Scientist: Which surface does this antibody Fv cover on its target, a bacterial ferrous iron transporter FeoA-like domain-containing protein?

The target is: MASLSQLQVGQSARVDAIAGDTTLGQRLMALGLLPGTQLSVIRVAPLGDPITIETHGGQLSLRRADAQHVTVTVDPAQ

The starting Fv is: VH: EVQLVQSGPELKKPGASVKVSCKASGYTFTSHLINWVRQAPGQGLEWMGWINAYKGKTTYADDFKGRFVFSLDTSVSTAYLQISSLKAEDTAVYYCEREGEEPNWGQGTLVTVSS VL: DIQVTQSPSSLSASVGDRVTITCITSTDVFDYLNWYQQKPGKVPKLLISGASKLVPGVPSRFSGSGSGTDFTLTISSLQPEDVATYYCLQLDPTQDTFGQGTKVEIK

Folding the sequences together gives this model.
Amino acid sequence: MASLSQLQVGQSARVDAIAGDTTLGQRLMALGLLPGTQLSVIRVAPLGDPITIETHGGQLSLRRADAQHVTVTVDPAQ
Amino acid sequence: EVQLVQSGPELKKPGASVKVSCKASGYTFTSHLINWVRQAPGQGLEWMGWINAYKGKTTYADDFKGRFVFSLDTSVSTAYLQISSLKAEDTAVYYCEREGEEPNWGQGTLVTVSS
Amino acid sequence: DIQVTQSPSSLSASVGDRVTITCITSTDVFDYLNWYQQKPGKVPKLLISGASKLVPGVPSRFSGSGSGTDFTLTISSLQPEDVATYYCLQLDPTQDTFGQGTKVEIK
């Protein structure tokens, strides 16, 4: 189990669950982060925030503080 | 220590090609992306795009789609910018930058295109 | 495309003066905006990340503020070594955009 906030540029993963209160979870799901979503980290901004991920529905930037509530299964390195 | 060392200045004629290198050291090359930034003489900074060293995926700013090509040689931890069909307005300093938590800039490469 | 309008394009001030530089973006970019300093003949240097986070080692007279579309870089007391061109950089998920730059000089 890993947190989305721990991923590096070039890593991809599948969303397992979204932890946190109902408001945060609903907000993240409305942005397209649902259990089963495949994502990859495409950039990390200076000083570590925000991170930008790519999903089927497009690209999304979020702070590591929000990303820490998203648990993922990291894909094997290629 | 993270370092990005760029190739030396180039003087080219219109219509020629140039390949600028950016050799990286002090980190795992495939774990960070490289931005390319242009600065024409007396002008501001222009973001050109990036290349992801992990998979070689590229993104180009709209004004740099076509004649500008980013590439990599991971065996020597080097990123490349190739410019084809050079025009006088391509005269500029070209920077590479490693993006990430601790960004680092190359020293810049002056490309001069003159008849 | 996100437009970034930086103002003024140049300014001249005395040592000790308070200097403000603004960037306005065409869309809400939250606080995903950086400030860079470029001294003559030098490579750009990051001063402020995330609109307001001062990079370690940057003098405390530099500060950044704003969110959404309106952003400000402030130099509380201009020093001779602050002669430079300053750029904001808006970070978009797919494309970044620099402001045009603000050239700061001493009177």
């Amino acid at each position: 189990m890993a947190s989305l906030s721990q991923l590096q540029v070039g890593q991809s993963a599948r969303v397992d669950a979204i932890a946190g209160d109902t408001t945060l979870g609903q907000r993240l799901m409305a942005l397209g982060l649902l259990p089963g979503t495949q994502l990859s980290v495409i950039r990390v901004a200076p000083l570590g925030d925000p991170i930008t991920i790519e999903t089927h529905g497009g690209q999304l930037s979020l702070r590591r503080a929000d990303a820490q509530h998203v648990t993922v299964t990291v894909d094997p390195a290629q | 220590e993270v370092q990005l060392v760029q190739s030396g200045p180039e003087l080219k004629k219109p219509g020629a090609s140039v390949k600028v290198s950016c050799k990286a050291s002090g980190y795992t090359f495939t774990s960070h992306l490289i931005n390319w930034v242009r600065q024409a003489p007396g002008q501001g900074l222009e973001w050109m795009g990036w290349i992801n060293a992990y998979k070689g995926k590229t993104t180009y700013a709209d004004d740099f789609k076509g004649r500008f090509v980013f590439s990599l040689d991971t065996s020597v931890s080097t990123a490349y910018l190739q410019i084809s069909s050079l025009k006088a307005e391509d005269t500029a300093v070209y920077y590479c930058e490693r993006e990430g938590e601790e960004p680092n800039w190359g020293q810049g490469t002056l490309v001069t295109v003159s008849s | 495309d996100i437009q970034v309008t930086q103002s003024p394009s140049s300014l001249s001030a005395s040592v000790g003066d308070r200097v403000t530089i603004t960037c306005i973006t065409s869309t809400d970019v939250f606080d995903y905006l950086n400030w860079y300093q470029q001294k003559p003949g030098k490579v750009p240097k990051l001063l402020i990340s995330g609109a307001s986070k001062l990079v370690p080692g940057v003098p405390s007279r530099f500060s950044g503020s704003g969110s959404g579309t309106d952003f400000t870089l402030t130099i509380s007391s201009l020093q001779p070594e602050d002669v430079a061109t300053y750029y904001c950089l808006q970070l978009d998920p797919t494309q970044d955009t620099f402001g045009q730059g603000t050239k700061v000089e001493i009177k």

Colleague: It covers the strand around R43, the P46–L47–G48 loop, and the stretch from Q59 to R64. Target residues have no prefix, H: and L: mark the heavy and light chains, and numbering is sequential along each chain. Every structure and binding outcome here is computed, and none is measured.

Scientist: Each variant builds on the best design so far, the baseline. Would I be right to suspect that L:D31->K binds more poorly?

Colleague: Yes, it is predicted to. L:D31 forms a salt bridge with R63, and the variant has no reliable pose. Lysine puts a positive charge beside that arginine, probably turning attraction into repulsion.

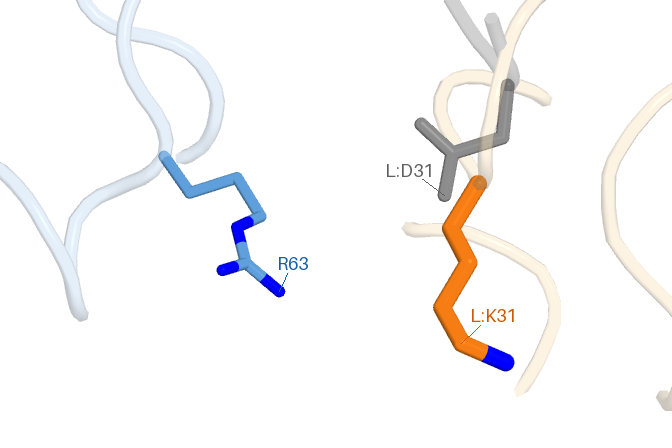
L:D31->K beside R63, with the old side chain gray, the new one orange and the target's residues blue. Dashes in these pictures mark polar contacts in a single prediction; the description keeps to bonds found in a majority of the models.

Scientist: Tell me if H:N52->F compromises binding.

Colleague: Predicted binding suffers. The asparagine only grazes V9 and I42, and with phenylalanine the docking becomes uncertain. The ring may be too bulky there.

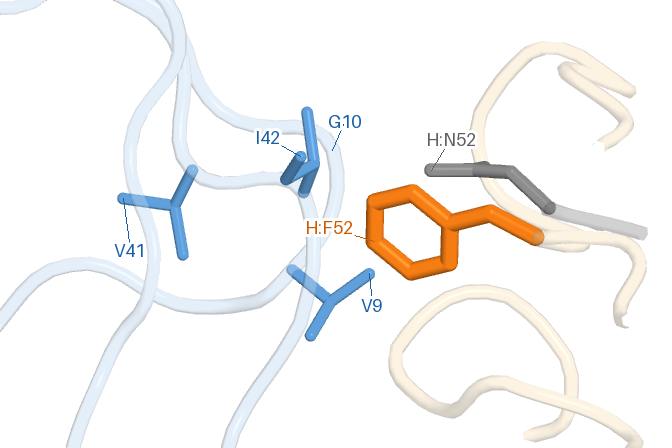
H:N52->F laid onto the earlier design's pose, with V9, G10, V41 and I42.

Scientist: If we make H:G100->N, L:D92->R and L:T94->I, do we lose affinity?

Colleague: Yes, computed affinity falls, and no convincing pose emerges. In the baseline, H:G100 skims V44 through L47, the L:D92 backbone hydrogen-bonds to R43, and L:T94 rests on Q59. An arginine near R43 could be unwelcome, but no swap is isolated.

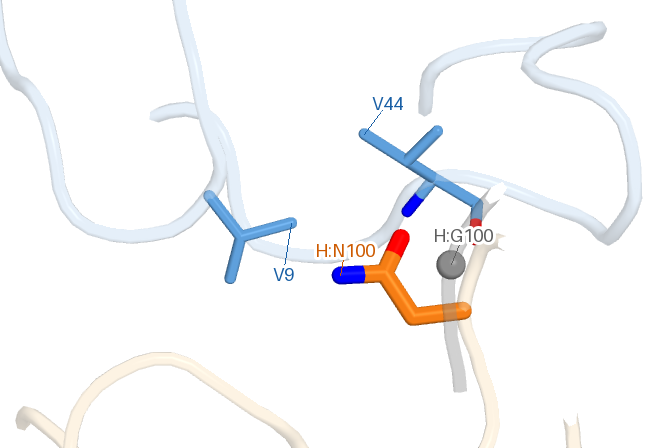
H:G100->N with V9 and V44.

Scientist: Is L:Y32->F worth synthesizing for tighter binding?

Colleague: Likely yes: it is predicted to bind better and becomes the baseline. Tyrosine packs against P50 and S61; phenylalanine keeps those and adds L62 and R63. Losing the hydroxyl seems to let the ring settle more fully onto this patch.

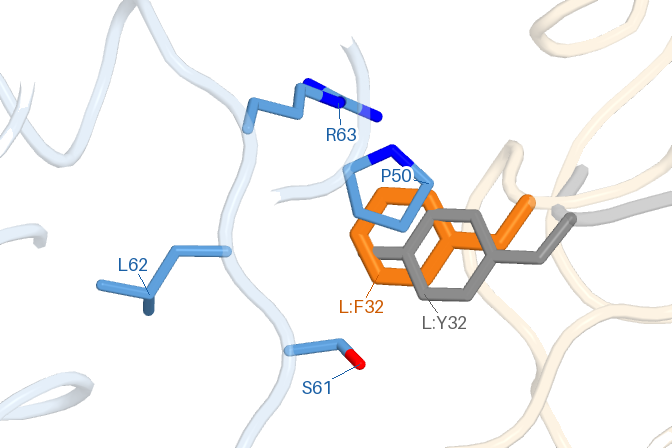
L:Y32->F with P50, S61, L62 and R63.

Scientist: Is it true that H:G100->E, L:K53->P and L:L54->I together weaken binding?

Colleague: Yes, in the prediction. H:E100 now leans on V44 and L:L91 reaches P50, but proline removes L:K53's salt bridge with D49, and L:I54 loses the leucine's faint touch on L47. The new packing apparently does not compensate.

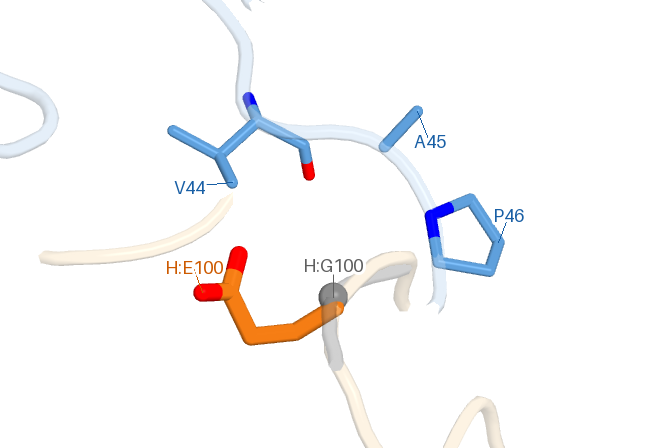
H:G100->E with V44, A45 and P46.

Scientist: Tell me whether H:Y54->N, L:F30->L and L:S49->I hurt binding.

Colleague: They are expected to. H:N54 keeps G10 but loses V9, and L:L30 gives up glancing contacts with R27 and R63. L:I49 keeps L47 but cannot supply serine's hydrogen bond to the P46 backbone. These losses seem to outweigh a new backbone hydrogen bond between H:G100 and L47.

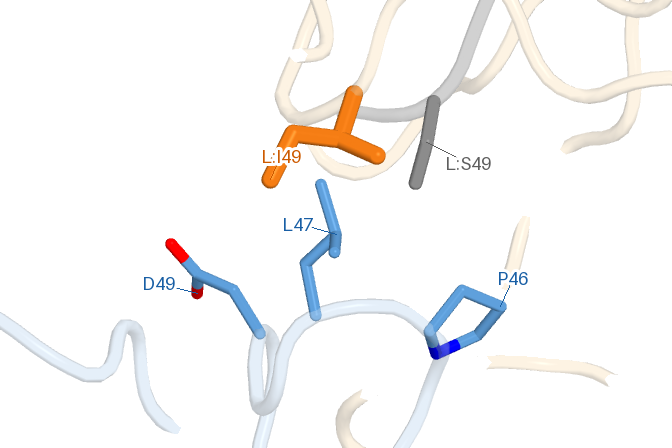
L:S49->I with P46, L47 and D49.

Scientist: Do we lose affinity with H:E101->S and L:D96->A?

Colleague: Yes, predicted affinity drops sharply, leaving no dependable pose. H:E101 lies against L47 and G48 and pairs backbones with L47, while L:D96 forms a salt bridge with R43. Serine offers less packing surface and alanine has no charge, so either could contribute.

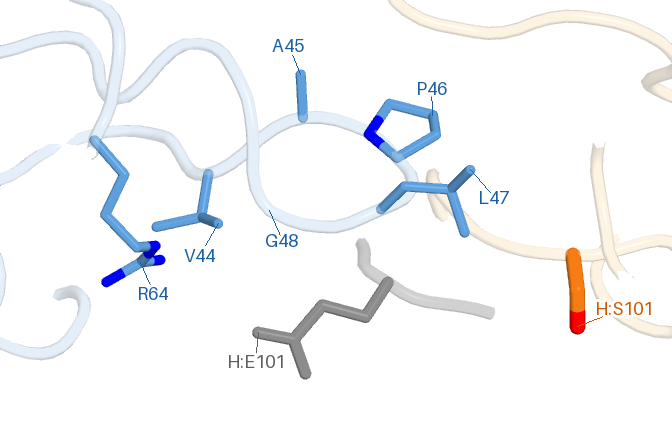
H:E101->S laid onto the earlier design's pose, with V44 through G48 and R64.

Scientist: Would H:P103->F, L:F30->E and L:K53->G be worth making?

Colleague: No, the variant is predicted to bind worse, and its placement is uncertain. The swaps replace a proline nestled against P46, a ring brushing R27 and R63, and the lysine paired with D49. I cannot tell which matters most.

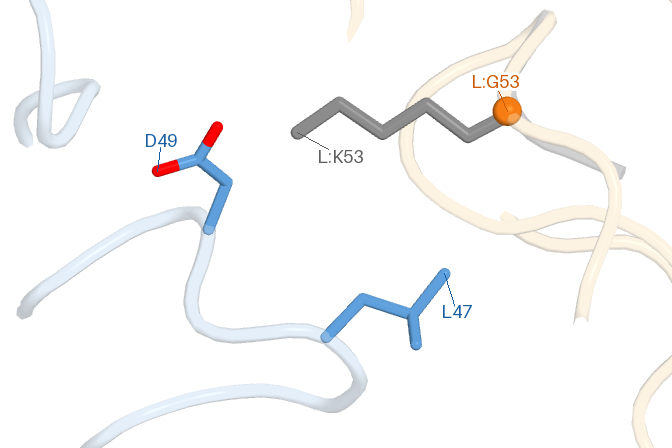
L:K53->G with L47 and D49.

Scientist: I wonder whether H:N35->F, H:E101->L and L:P56->G bind more poorly than the baseline. Your opinion?

Colleague: They do in the model, which finds no trustworthy pose. H:N35 lightly touches R43, where a ring might crowd, and L:P56 grazes L47. Leucine replaces the glutamate on L47 and G48, so a hydrophobic residue there is no guarantee of improvement.

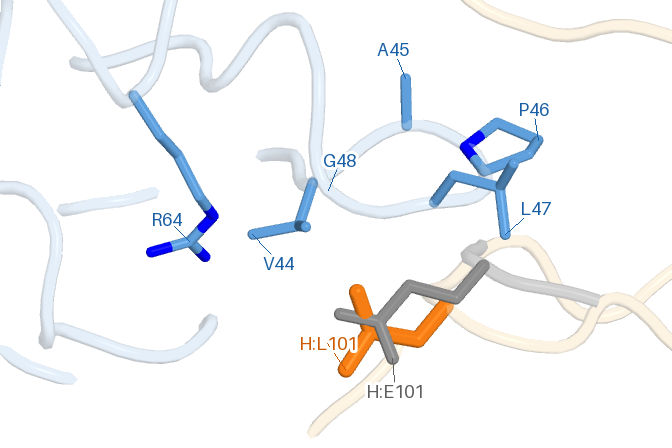
H:E101->L with V44 through G48 and R64.

Scientist: Tell me if L:D31->T with L:S49->I compromises binding.

Colleague: Yes, severely by prediction, and the docking is unresolved. Threonine lacks aspartate's charge for R63, and isoleucine lacks serine's hydroxyl for the P46 backbone. Removing both polar anchors together is a plausible cause.

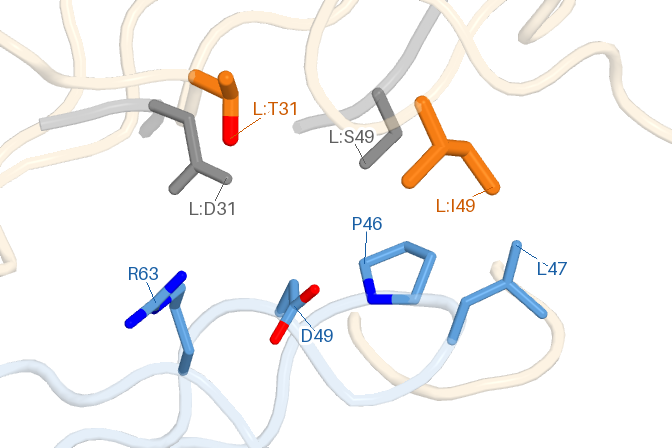
L:S49->I and L:D31->T with P46, L47, D49 and R63.

Scientist: If we make H:L33->F and H:E101->S, does affinity fall?

Colleague: Yes, the computed loss is large, with no reliable pose. H:L33 packs against R43, where a ring may fit badly, and serine again trims the side chain on L47 and G48. Both H:S101 variants fare very poorly, though neither isolates that swap.

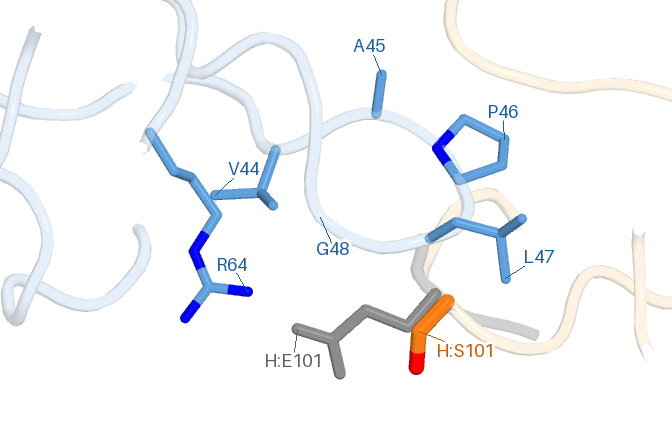
H:E101->S with V44 through G48 and R64.

Scientist: Is H:E101->W with L:S49->G and L:K53->E worth synthesizing?

Colleague: Probably yes: predicted binding improves, and all three enter the baseline. H:W101 keeps the backbone hydrogen bond and the packing on L47 and G48, and extends onto R64. L:E53 trades the D49 salt bridge for one with R64 and lies against L47. The grip on R64 may outweigh the costs: L:G49 loses the hydrogen bond to P46, L:P93 leaves Q59 and L60, and L:D31 sits near the like-charged D49.

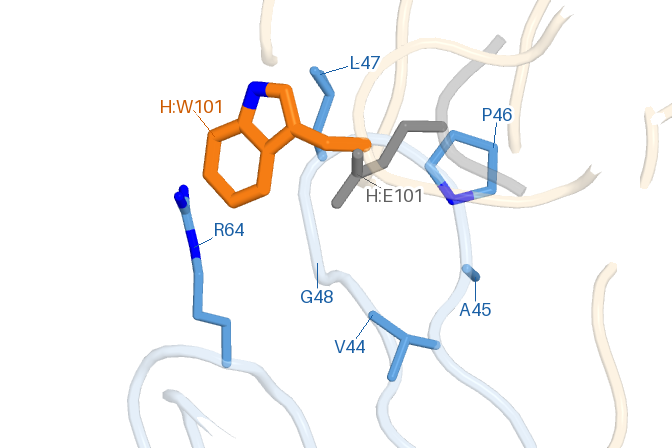
H:E101->W with V44 through G48 and R64.

Scientist: Is it true that L:D31->E with L:E53->Y binds more poorly?

Colleague: Yes, that is the prediction. L:E31 keeps the R63 salt bridge and escapes D49, but loses its packing on R63. L:Y53 gives up the R64 salt bridge and only brushes L47 and D49. That missing charge pair is my main suspect.

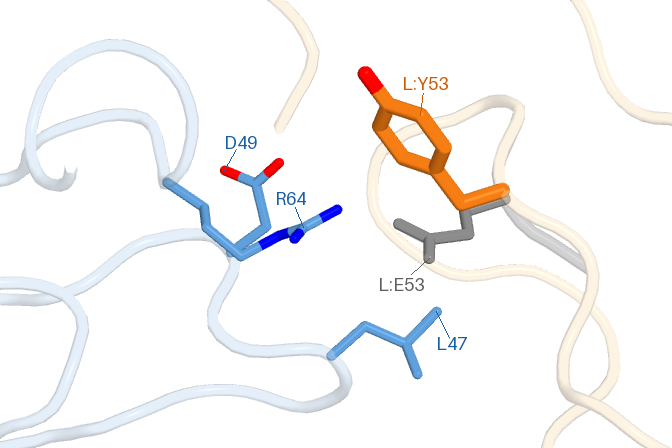
L:E53->Y with L47, D49 and R64.

Scientist: Tell me whether H:K57->L and H:G100->A compromise binding.

Colleague: No, predicted binding is about the same, so the baseline stays. H:L57 gives up the salt bridge with E54 and packs on I42, while H:K55 takes over E54. H:A100, like glycine, only skims the target, and L:P93 loses S61. The exchanges appear to balance.

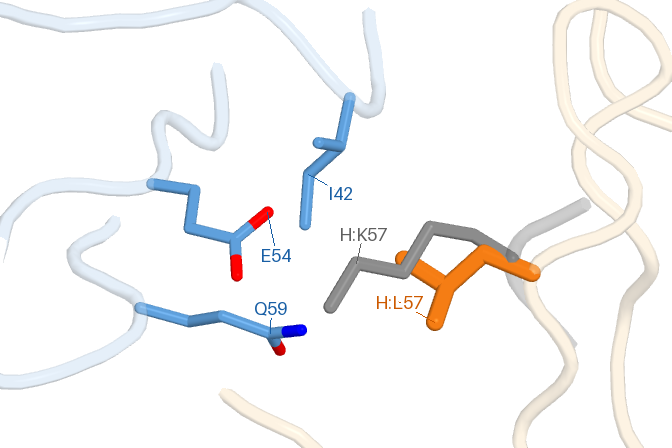
H:K57->L with I42, E54 and Q59.

Scientist: If we make H:Y54->H, H:G100->A and L:F30->E, do we lose affinity?

Colleague: No, we are predicted to gain it, and all three carry forward. L:E30 turns a faint touch on R63 into a salt bridge. H:H54 keeps G10 but loses tyrosine's packing on S40 and I42 and its hydrogen bond to S40, while H:A100 changes little. The new charge pair may help, but L:E30 also appears in an earlier losing combination, so its share is uncertain.

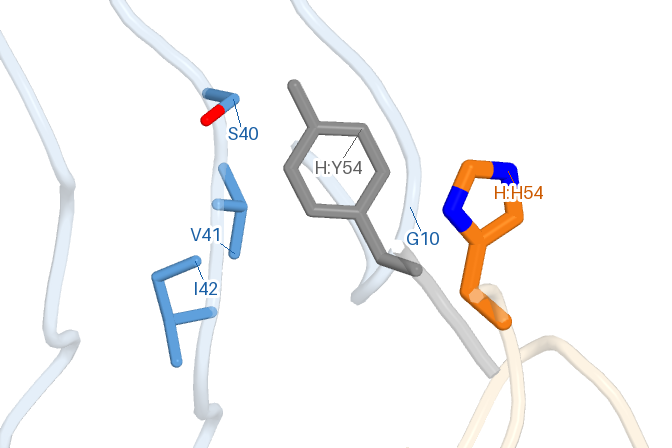
H:Y54->H with G10, S40, V41 and I42.

Scientist: Would H:A100->N be worth making?

Colleague: No, it is expected to bind worse. Asparagine still grazes A45 through L47 and loses only a faint touch on V44, so the contacts explain little. Every variant with asparagine or glutamate here loses ground, suggesting that a small side chain fits best.

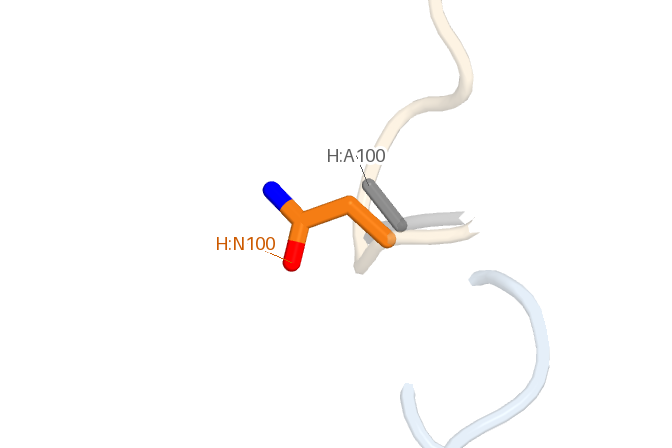
H:A100->N, with no target residue close enough to be drawn.

Scientist: Am I right to suspect that H:H32->W binds more poorly?

Colleague: Yes, modelled binding weakens. Histidine just reaches V9, and tryptophan makes no lasting target contact. So small a loss hardly explains the result; the larger ring might disturb its own loop.

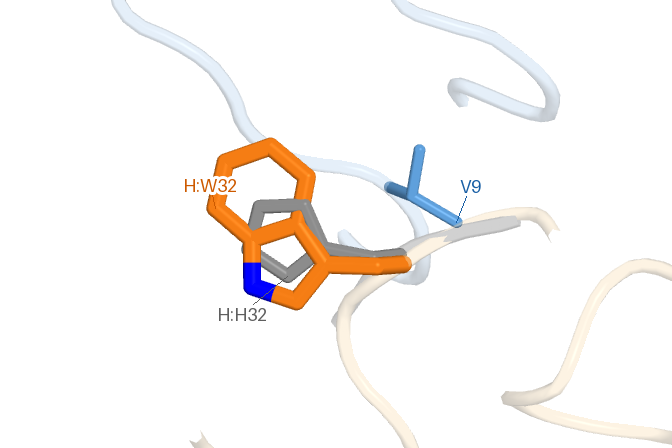
H:H32->W with V9.

Scientist: Tell me if H:L33->V with H:K57->L compromises binding.

Colleague: It doesn't; predicted binding strengthens, and both swaps are kept. H:V33 still packs on R43, now joined by H:W50, and H:E99 gains V44. H:L57 again moves from E54 to I42, with H:K55 taking over the salt bridge. The smaller valine may let its neighbours close in, though it is never tested alone.

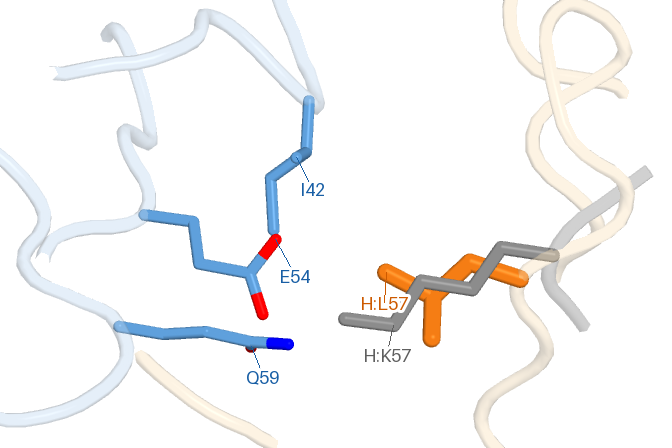
H:K57->L with I42, E54 and Q59.

Scientist: Which design is best overall?

Colleague: That last one, predicted to bind far better than the start, with a confidently modelled interface. It carries H:V33, H:H54, H:L57, H:A100, H:W101, L:E30, L:F32, L:G49 and L:E53.

Its sequence is: VH: EVQLVQSGPELKKPGASVKVSCKASGYTFTSHVINWVRQAPGQGLEWMGWINAHKGLTTYADDFKGRFVFSLDTSVSTAYLQISSLKAEDTAVYYCEREAWEPNWGQGTLVTVSS VL: DIQVTQSPSSLSASVGDRVTITCITSTDVEDFLNWYQQKPGKVPKLLIGGASELVPGVPSRFSGSGSGTDFTLTISSLQPEDVATYYCLQLDPTQDTFGQGTKVEIK

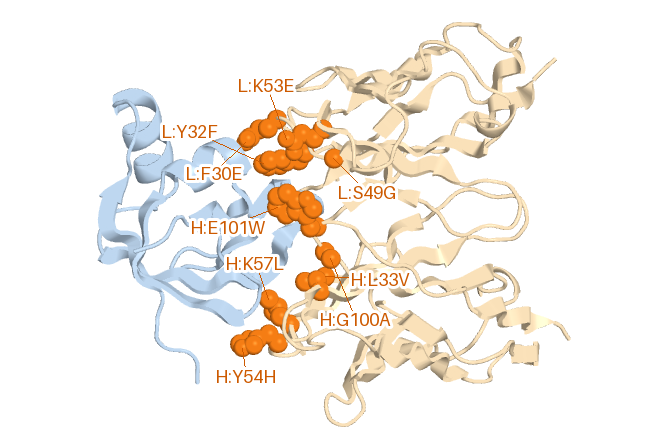
The whole final complex, with the target pale blue, the binder pale orange and the side chains that differ from the start as orange spheres.

Scientist: So what does this target want from a binder?

Colleague: The predictions favor acidic partners for its arginines: H:E99 and L:D96 for R43, L:E30 and L:D31 for R63, and L:E53 for R64. Its E54 takes a lysine, H:K55.

Between these charges, they favor fitted nonpolar packing. L:F32 on P50 and S61 through R63 is the only gain traced to a single swap. The best design also lays H:W101 across L47, G48 and R64, sets H:P103 and L:L46 against P46, and puts H:V33 and H:W50 on R43 and H:L57 on I42.

They favor a small residue at H:100 and disfavor a positive charge at L:31 or bulky rings at H:32 and H:52. Less certainly, since these come only in combinations, they argue against serine at H:101, isoleucine at L:49, and removing the acids that face the arginines.